A tryptophan in a loop between strands is the most distinctive residue of this site on ribosomal protein S10 from Hamiltosporidium. Beside it lie an arginine, a histidine and a largely hydrophobic strand surface. The binder is an 88-residue helical minibinder.

Target sequence: MRVPTDNKIIIKNHLLKKGCLVVEDNIRAIHPELNIPNFHVMQMMRSFVSKGYVSKVFVWRHGYYFLKVEGAAELKKEMAYEEQDVPVPHGGEKQEQIRARGQ

Starting binder sequence: QSPLEQLVPFARVYRDNIKENPDVEKENFLAVIKQARKHFLEESKRQGISDEKKHKAAVETFENAILYAGSADERIEFLDKLEKIALQ

Here is the predicted structure of the unmutated complex.
């Protein structure tokens, strides 16, 4: 199941801003803070654990995910690449545009 | 499993965060621990294991370790000691 691009952006930005993410182990629920399906959050977190971007603690029917330094760097690159798919004149500053947003 | 022992995974993550970045923000981590306290209490009640004083003491001990004002090495050593006590 693919996670919608808008939901991917929401999840990545949350991690970059807060450094952590908490989700109930309930795939049918809506994440109360992000207002997106828990299924999408959990699917993204599973991928990020596998990539070494986050550390996971699972206790008390909740997943607690903490952004690692390498994960933060890689997520910033991923956000830059996803915006690169938008047509930009040659000589444009695709990465500069993303860097200018800050964290 | 004691309440303090159940917090050991969080101590390990925080210790690793300090090693990566000695200036890691405490407040985002503390905010997560406050959420975890609620989930911890809920799960204990569901399982019929209700020693609220031990739960409160364990969370306070861990929060104090996070708030400890020291060098990175001193904070890591404190968390290592906390884990040793928790695991006996």

All structures, and whether each mutation helps or harms binding, come from computation without experimental confirmation.

The binder initially meets the target with its first two helices. Its Gln6, Leu7, Phe10, Ala36, Phe40 and Glu43 surround that tryptophan, target Trp60, while its Phe10 and Val32 cover the strand residues Tyr64 and Phe66. Each round mutates the reference, meaning the best design so far, and is compared with it. Mutations are always in the binder, and are discarded unless stated otherwise.

## Round 1

A36Y makes a far poorer predicted binder. Ala36, in helix 2, sits against target Trp60 and Tyr64. Tyrosine keeps both and reaches target Val59, but binder His39 loses its hydrogen bond to target His62. The large ring probably crowds a spot suited to a methyl group.

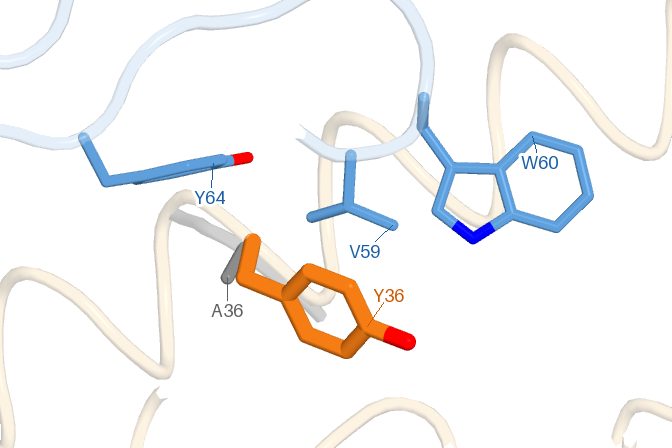
Close-up of A36Y with target Val59, Trp60 and Tyr64, showing the old side chain in gray, the new one in orange and target residues in blue. Dashes in these pictures mark polar contacts in a single prediction; the text follows the consensus of the predictions, so the two can differ.

## Round 2

With V32L+R46I, computed binding goes down sharply. In helix 2, Leu32 covers the same target residues as valine: Cys20, Val22, Tyr64 and Phe66. Ile46 removes a positive charge near target Arg61 but only grazes that residue. Binder Glu20 loses its hydrogen bond to the target's Val69 backbone and comes near the like-charged target Glu70. Either mutation could be responsible.

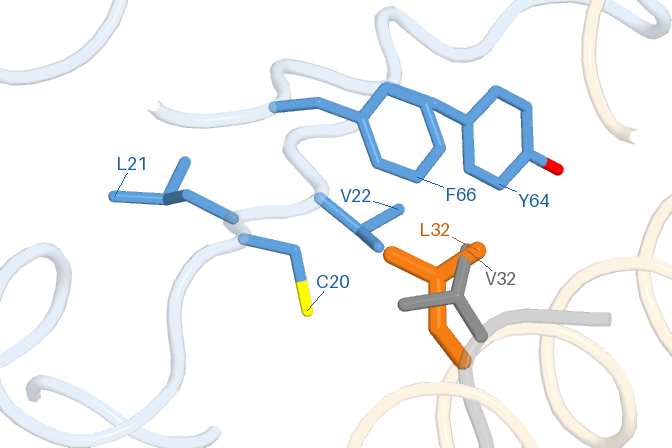
Close-up of V32L with target Cys20, Leu21, Val22, Tyr64 and Phe66.

## Round 3

E20D+F40Y is predicted to bind more weakly. Asp20, in helix 1, still touches target Val69 but lacks glutamate's hydrogen bond to its backbone, plausibly because it is too short. Tyr40, in helix 2, rests on target Trp60 as phenylalanine does. The lost bond may matter, but the added hydroxyl cannot be excluded.

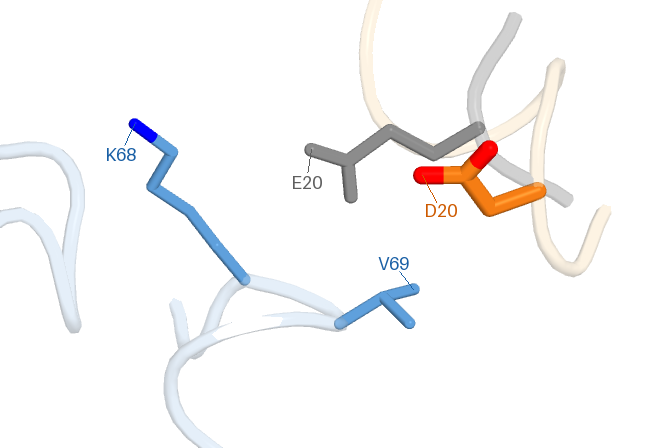
Close-up of E20D with target Lys68 and Val69.

## Round 4

L7W+R46E is predicted to bind more tightly and becomes the reference. Trp7, in helix 1, replaces leucine against target Trp60, offering a broader, aromatic surface. Glu46 makes no persistent target contact, whereas Arg46 lies against the like-charged target Arg61. Better packing and relief of repulsion are both plausible, and this round cannot separate them.

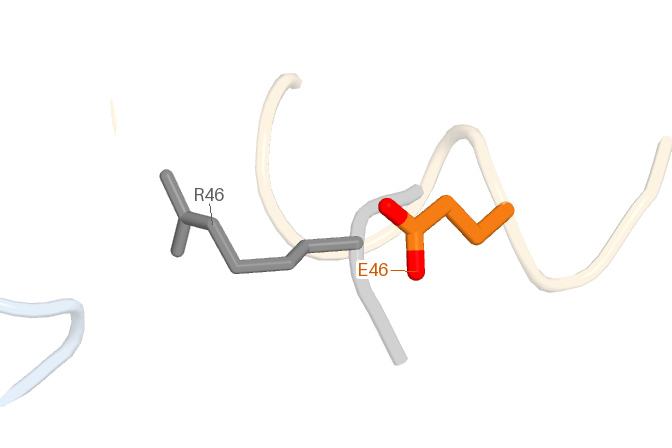
Close-up of R46E with the old binder laid onto the new pose, where no target residue is near enough to be drawn.

## Round 5

H39D ranks lower. In the reference, His39 of helix 2 lies against target Trp60, His62 and Tyr64 and hydrogen-bonds to the last two. Aspartate keeps these neighbours but bonds only to Tyr64, and binder Ala36 loses contact with Trp60. A small carboxylate seems a poor substitute for a polar ring among these aromatic residues.

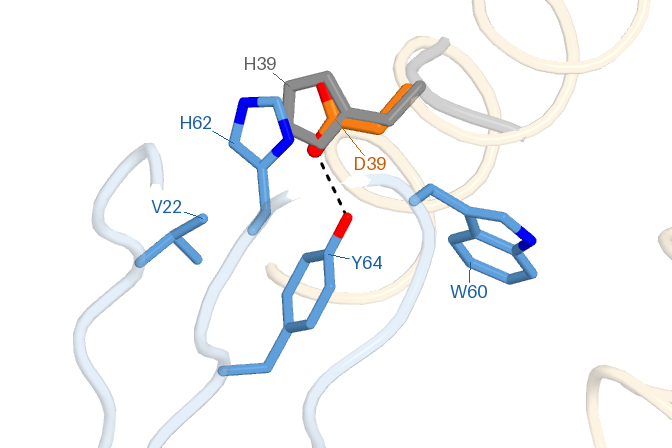
Close-up of H39D with target Val22, Trp60, His62 and Tyr64.

## Round 6

H39D+E46I is predicted to bind much worse. Here Asp39 keeps the hydrogen bonds to target His62 and Tyr64 but no longer packs against Tyr64. Ile46 just brushes target Arg61, and binder Phe10 loses contact with target Trp60. Hydrogen bonds alone apparently cannot replace what histidine offers, although E46I may add to the decline.

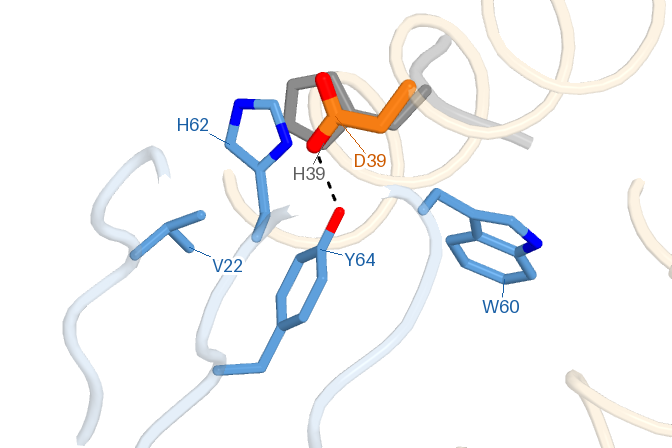
Close-up of H39D with target Val22, Trp60, His62 and Tyr64.

## Round 7

Computed binding goes down with V32L+E46I. Leu32 adds target Tyr64 to the Cys20, Val22 and Phe66 that valine touches in this reference, while Ile46 hardly reaches target Arg61. Binder Glu20 again loses its bond to the target's Val69 backbone, and binder His39 leaves target Trp60. The bulkier leucine may shift the binder, but its effect is not isolated here.

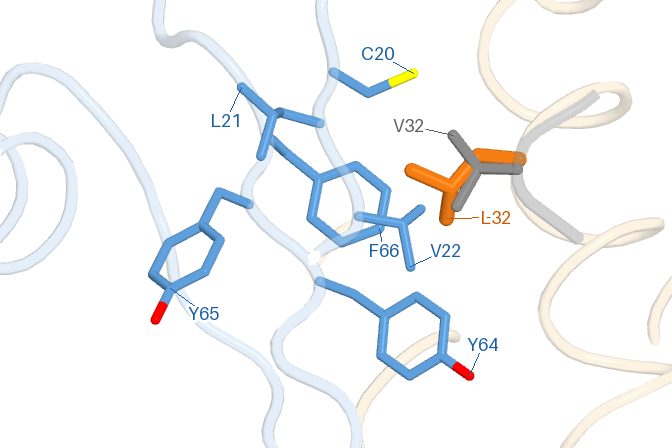
Close-up of V32L with target Cys20, Val22, Tyr64, Phe66 and their neighbours.

## Round 8

H39D+E74K ranks far lower. Asp39 loses histidine's contact with target Trp60 and its hydrogen bond to target His62, and binder Glu20 separates from target Val69. Position 74, in helix 4, has no lasting target contact with either charge. The direction matches H39D alone, though the contacts do not establish what Lys74 adds.

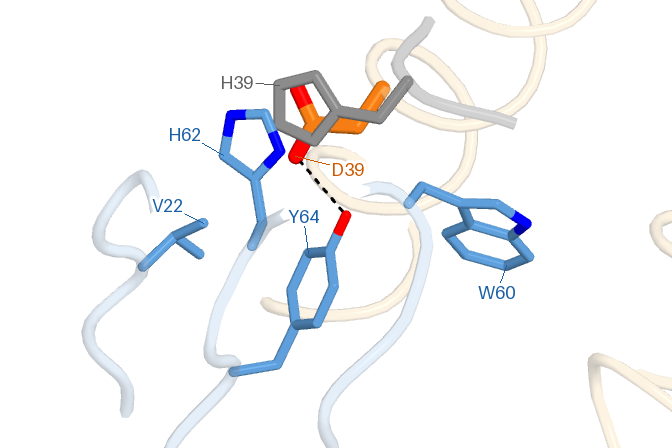
Close-up of H39D with target Val22, Trp60, His62 and Tyr64.

## Round 9

V13I+F40A leaves computed binding about the same. Ile13, in helix 1, touches target Ser55 and Phe66 just as valine does. Ala40 still contacts target Trp60 without the phenyl ring, and binder His55 now joins it, while binder His39 loses that contact. A large residue at position 40 seems dispensable, unless the two mutations offset each other.

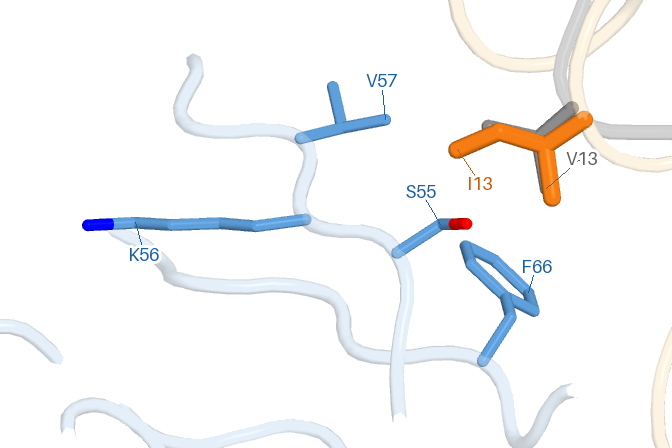
Close-up of V13I with target Ser55, Lys56, Val57 and Phe66.

## Round 10

W7L is predicted to bind far more weakly. Leucine still touches target Trp60, but binder His39 no longer does. Because Glu46 stays in place, this reversion isolates position 7 and suggests that tryptophan supplies much of the gain in round 4, probably through its broad ring against Trp60.

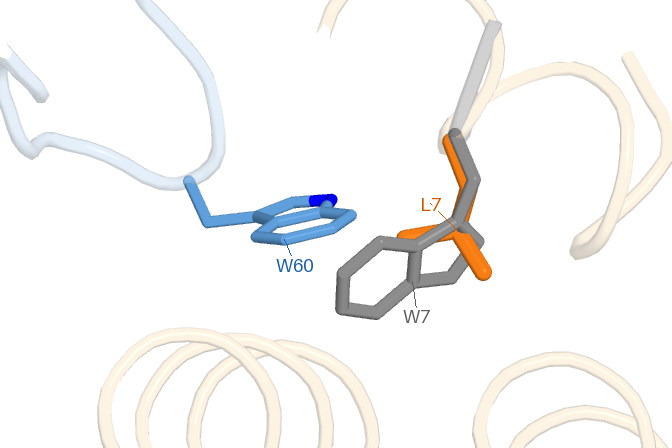
Close-up of W7L with target Trp60.

## Round 11

V32L alone gives a much poorer predicted binder. Leucine keeps target Cys20 and Phe66 but trades Val22 for Tyr64. As with both earlier Leu32 designs, binder Glu20 loses its bond to the target's Val69 backbone. Compact valine appears to fit this hydrophobic patch in a way that the longer leucine cannot.

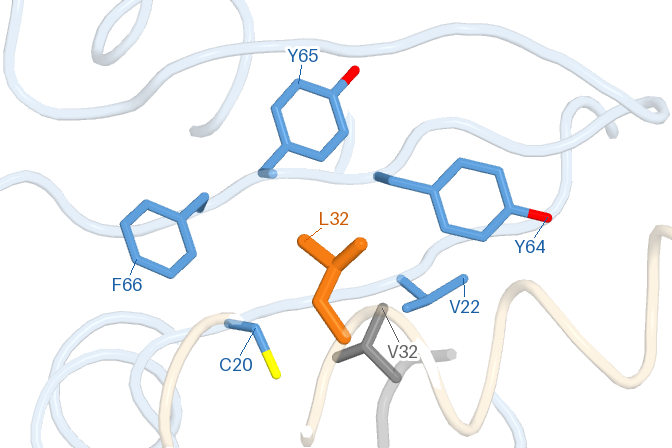
Close-up of V32L with target Cys20, Val22, Tyr64, Tyr65 and Phe66.

## Round 12

For W7L+E43D, computed binding goes down steeply. Leu7 now makes only marginal contact with target Trp60. Asp43, in helix 2, stays against Trp60 but loses glutamate's salt bridge to target Arg61. W7L causes a large drop by itself, so this result says little about the salt bridge.

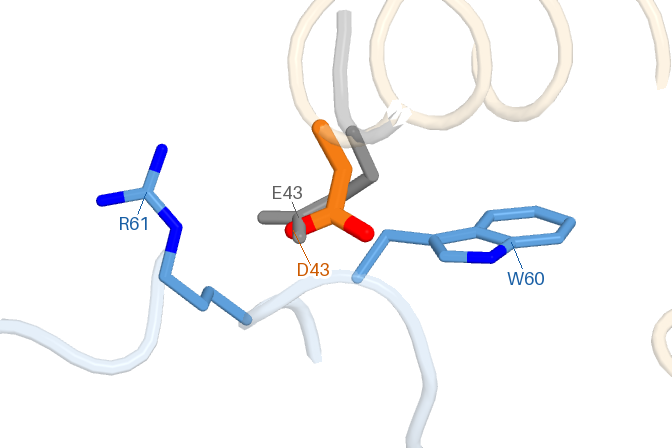
Close-up of E43D with target Trp60 and Arg61.

## Round 13

W7L+E77A also ranks far lower. Leu7 touches target Trp60, while binder His39 again loses contact with it. Position 77, in helix 4, has no stable target contact as glutamate or alanine. Removing the tryptophan is probably enough to explain the result.

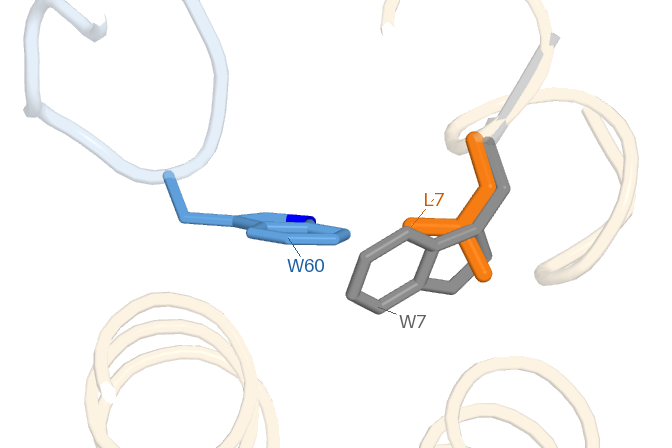
Close-up of W7L with target Trp60.

## Round 14

V32E is predicted to bind much worse. Glutamate keeps valine's contacts with target Cys20, Val22 and Phe66 and adds Tyr64. Placing a carboxylate among these largely nonpolar residues likely costs it water without supplying a charged partner, so touching more of the target brings no benefit.

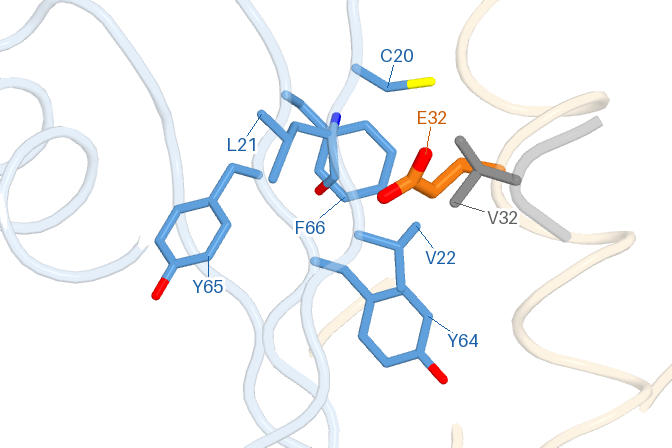
Close-up of V32E with target Cys20, Val22, Tyr64, Phe66 and their neighbours.

## Round 15

Q6R+F29Y is a poorer predicted binder. Gln6, in helix 1, hydrogen-bonds to target Trp60, whereas arginine only skims it. In helix 2, phenylalanine at position 29 lies against target Phe66, which tyrosine scarcely touches. Both contacts fade together, so the loss cannot be assigned to either mutation.

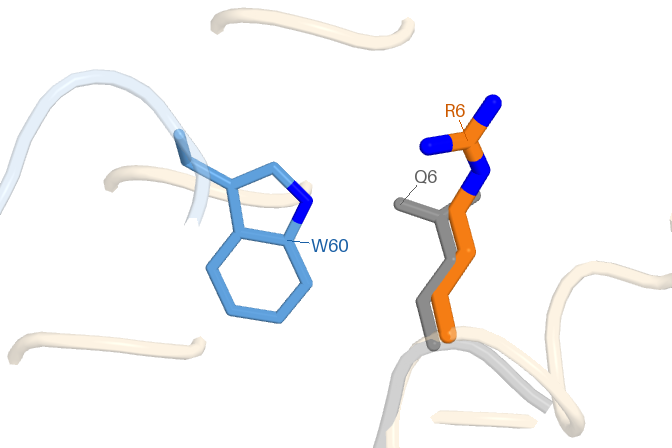
Close-up of Q6R with target Trp60.

## Round 16

With V13L, the design ranks far lower. Leucine retains target Ser55 and Phe66 and adds Val57, so lost contacts do not explain the drop. Since isoleucine is tolerated alongside F40A, shape may matter: valine and isoleucine branch close to the backbone, whereas leucine carries its bulk farther out.

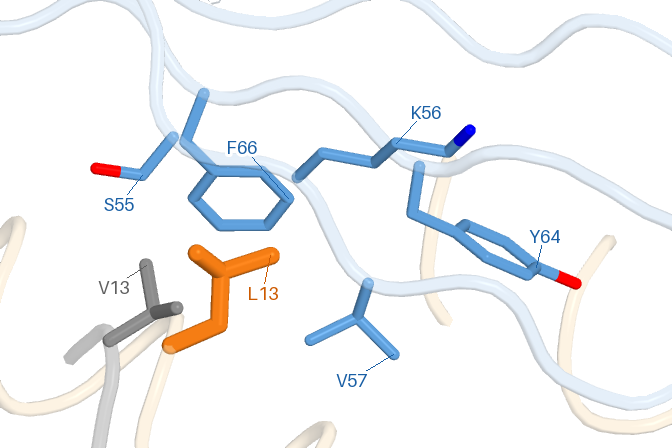
Close-up of V13L with target Ser55, Val57, Phe66 and their neighbours.

## Round 17

E43D+I49V is predicted to bind about as well as the reference. Asp43 again keeps target Trp60 and gives up the salt bridge to target Arg61. Position 49, in a binder loop, has no regular target contact before or after. The salt bridge thus appears to contribute little, pointing to W7L as the main cause in round 12.

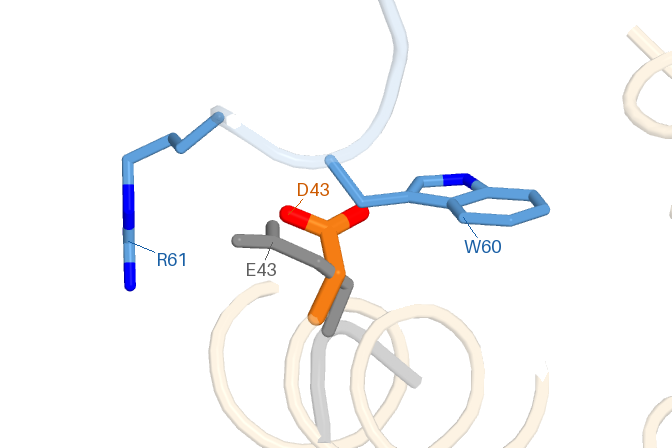
Close-up of E43D with target Trp60 and Arg61.

## Round 18

F10V+E43R is predicted to bind far more weakly. Phe10, in helix 1, spans target Val57, Val59, Trp60, Tyr64 and Phe66, and valine keeps all but Trp60. Arg43 still touches Trp60 but replaces the salt bridge partner of target Arg61 with a like charge. Neighbouring helix 1 contacts also rearrange. Reduced packing and the reversed charge may both contribute.

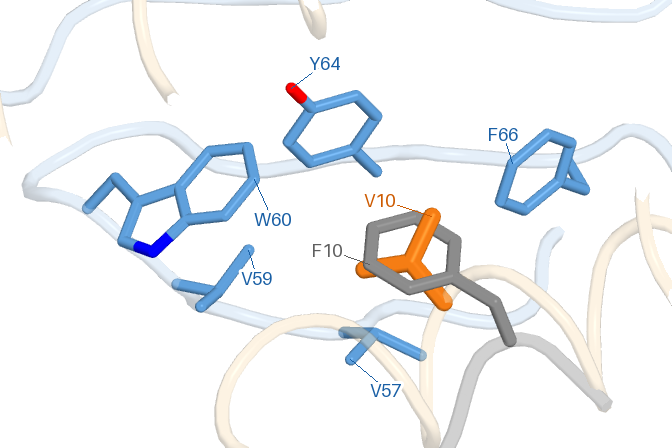
Close-up of F10V with target Val57, Val59, Trp60, Tyr64 and Phe66.

## Round 19

F29G is a better predicted binder and becomes the reference. Glycine gives up phenylalanine's contact with target Phe66, and binder Pro9 and Phe10 leave target Val57. In exchange, the backbone of binder Pro3 hydrogen-bonds to target Trp60, while binder Gln6 packs against target Val59 and moves its hydrogen bond to the Trp60 backbone. Removing the ring may let helix 1 settle more favorably against this loop.

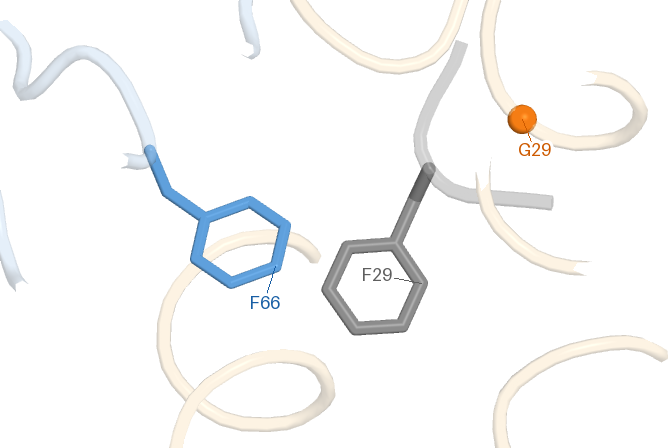
Close-up of F29G with target Phe66.

## What the target wants

The best design overall carries L7W+F29G+R46E. It ranks far higher than the starting binder, and its interface is predicted with confidence.

Final binder sequence: QSPLEQWVPFARVYRDNIKENPDVEKENGLAVIKQARKHFLEESKEQGISDEKKHKAAVETFENAILYAGSADERIEFLDKLEKIALQ

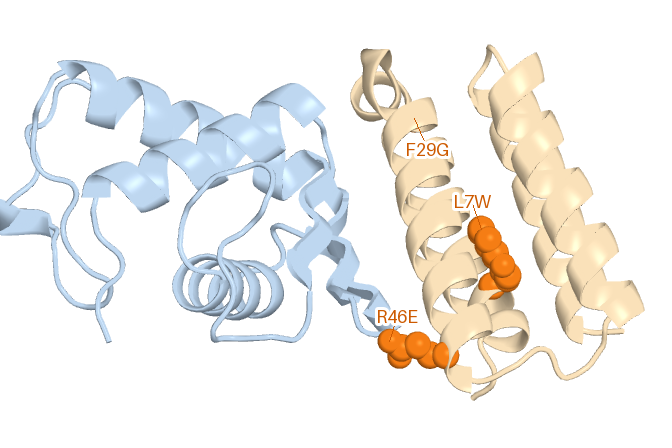
The whole final complex, with the target in pale blue, the binder in pale orange and side chains that differ from the start as orange spheres.

The predictions favor enclosing target Trp60, which in the final model is met by binder Pro3, Gln6, Trp7, Phe10, Ala36, His39, Phe40 and Glu43. The clearest preferences are for tryptophan over leucine at binder position 7, alanine over tyrosine at 36, and histidine over aspartate at 39, where the ring hydrogen-bonds to target His62 and Tyr64. Binder Gln6 and Phe10 seem worth keeping, though each is only ever changed alongside another residue.

On the strand surface around target Phe66, the predictions favor fit over bulk: valine at binder position 32, valine or possibly isoleucine at 13, and glycine rather than phenylalanine at 29. Leucine at 13 or 32 and glutamate at 32 are best avoided. At the edge of the site, binder Asn17 and Asn28 hydrogen-bond to the backbones of target Leu67 and Lys18, although neither is tested by mutation.

Near target Arg61, the final model places binder Glu43 and Glu46 in salt bridges, but the evidence that these matter is weaker, and Glu43 can be shortened with little apparent cost. The predictions lean toward acidic rather than basic residues there, and most clearly favor aromatic packing on Trp60 with compact side chains over the strands.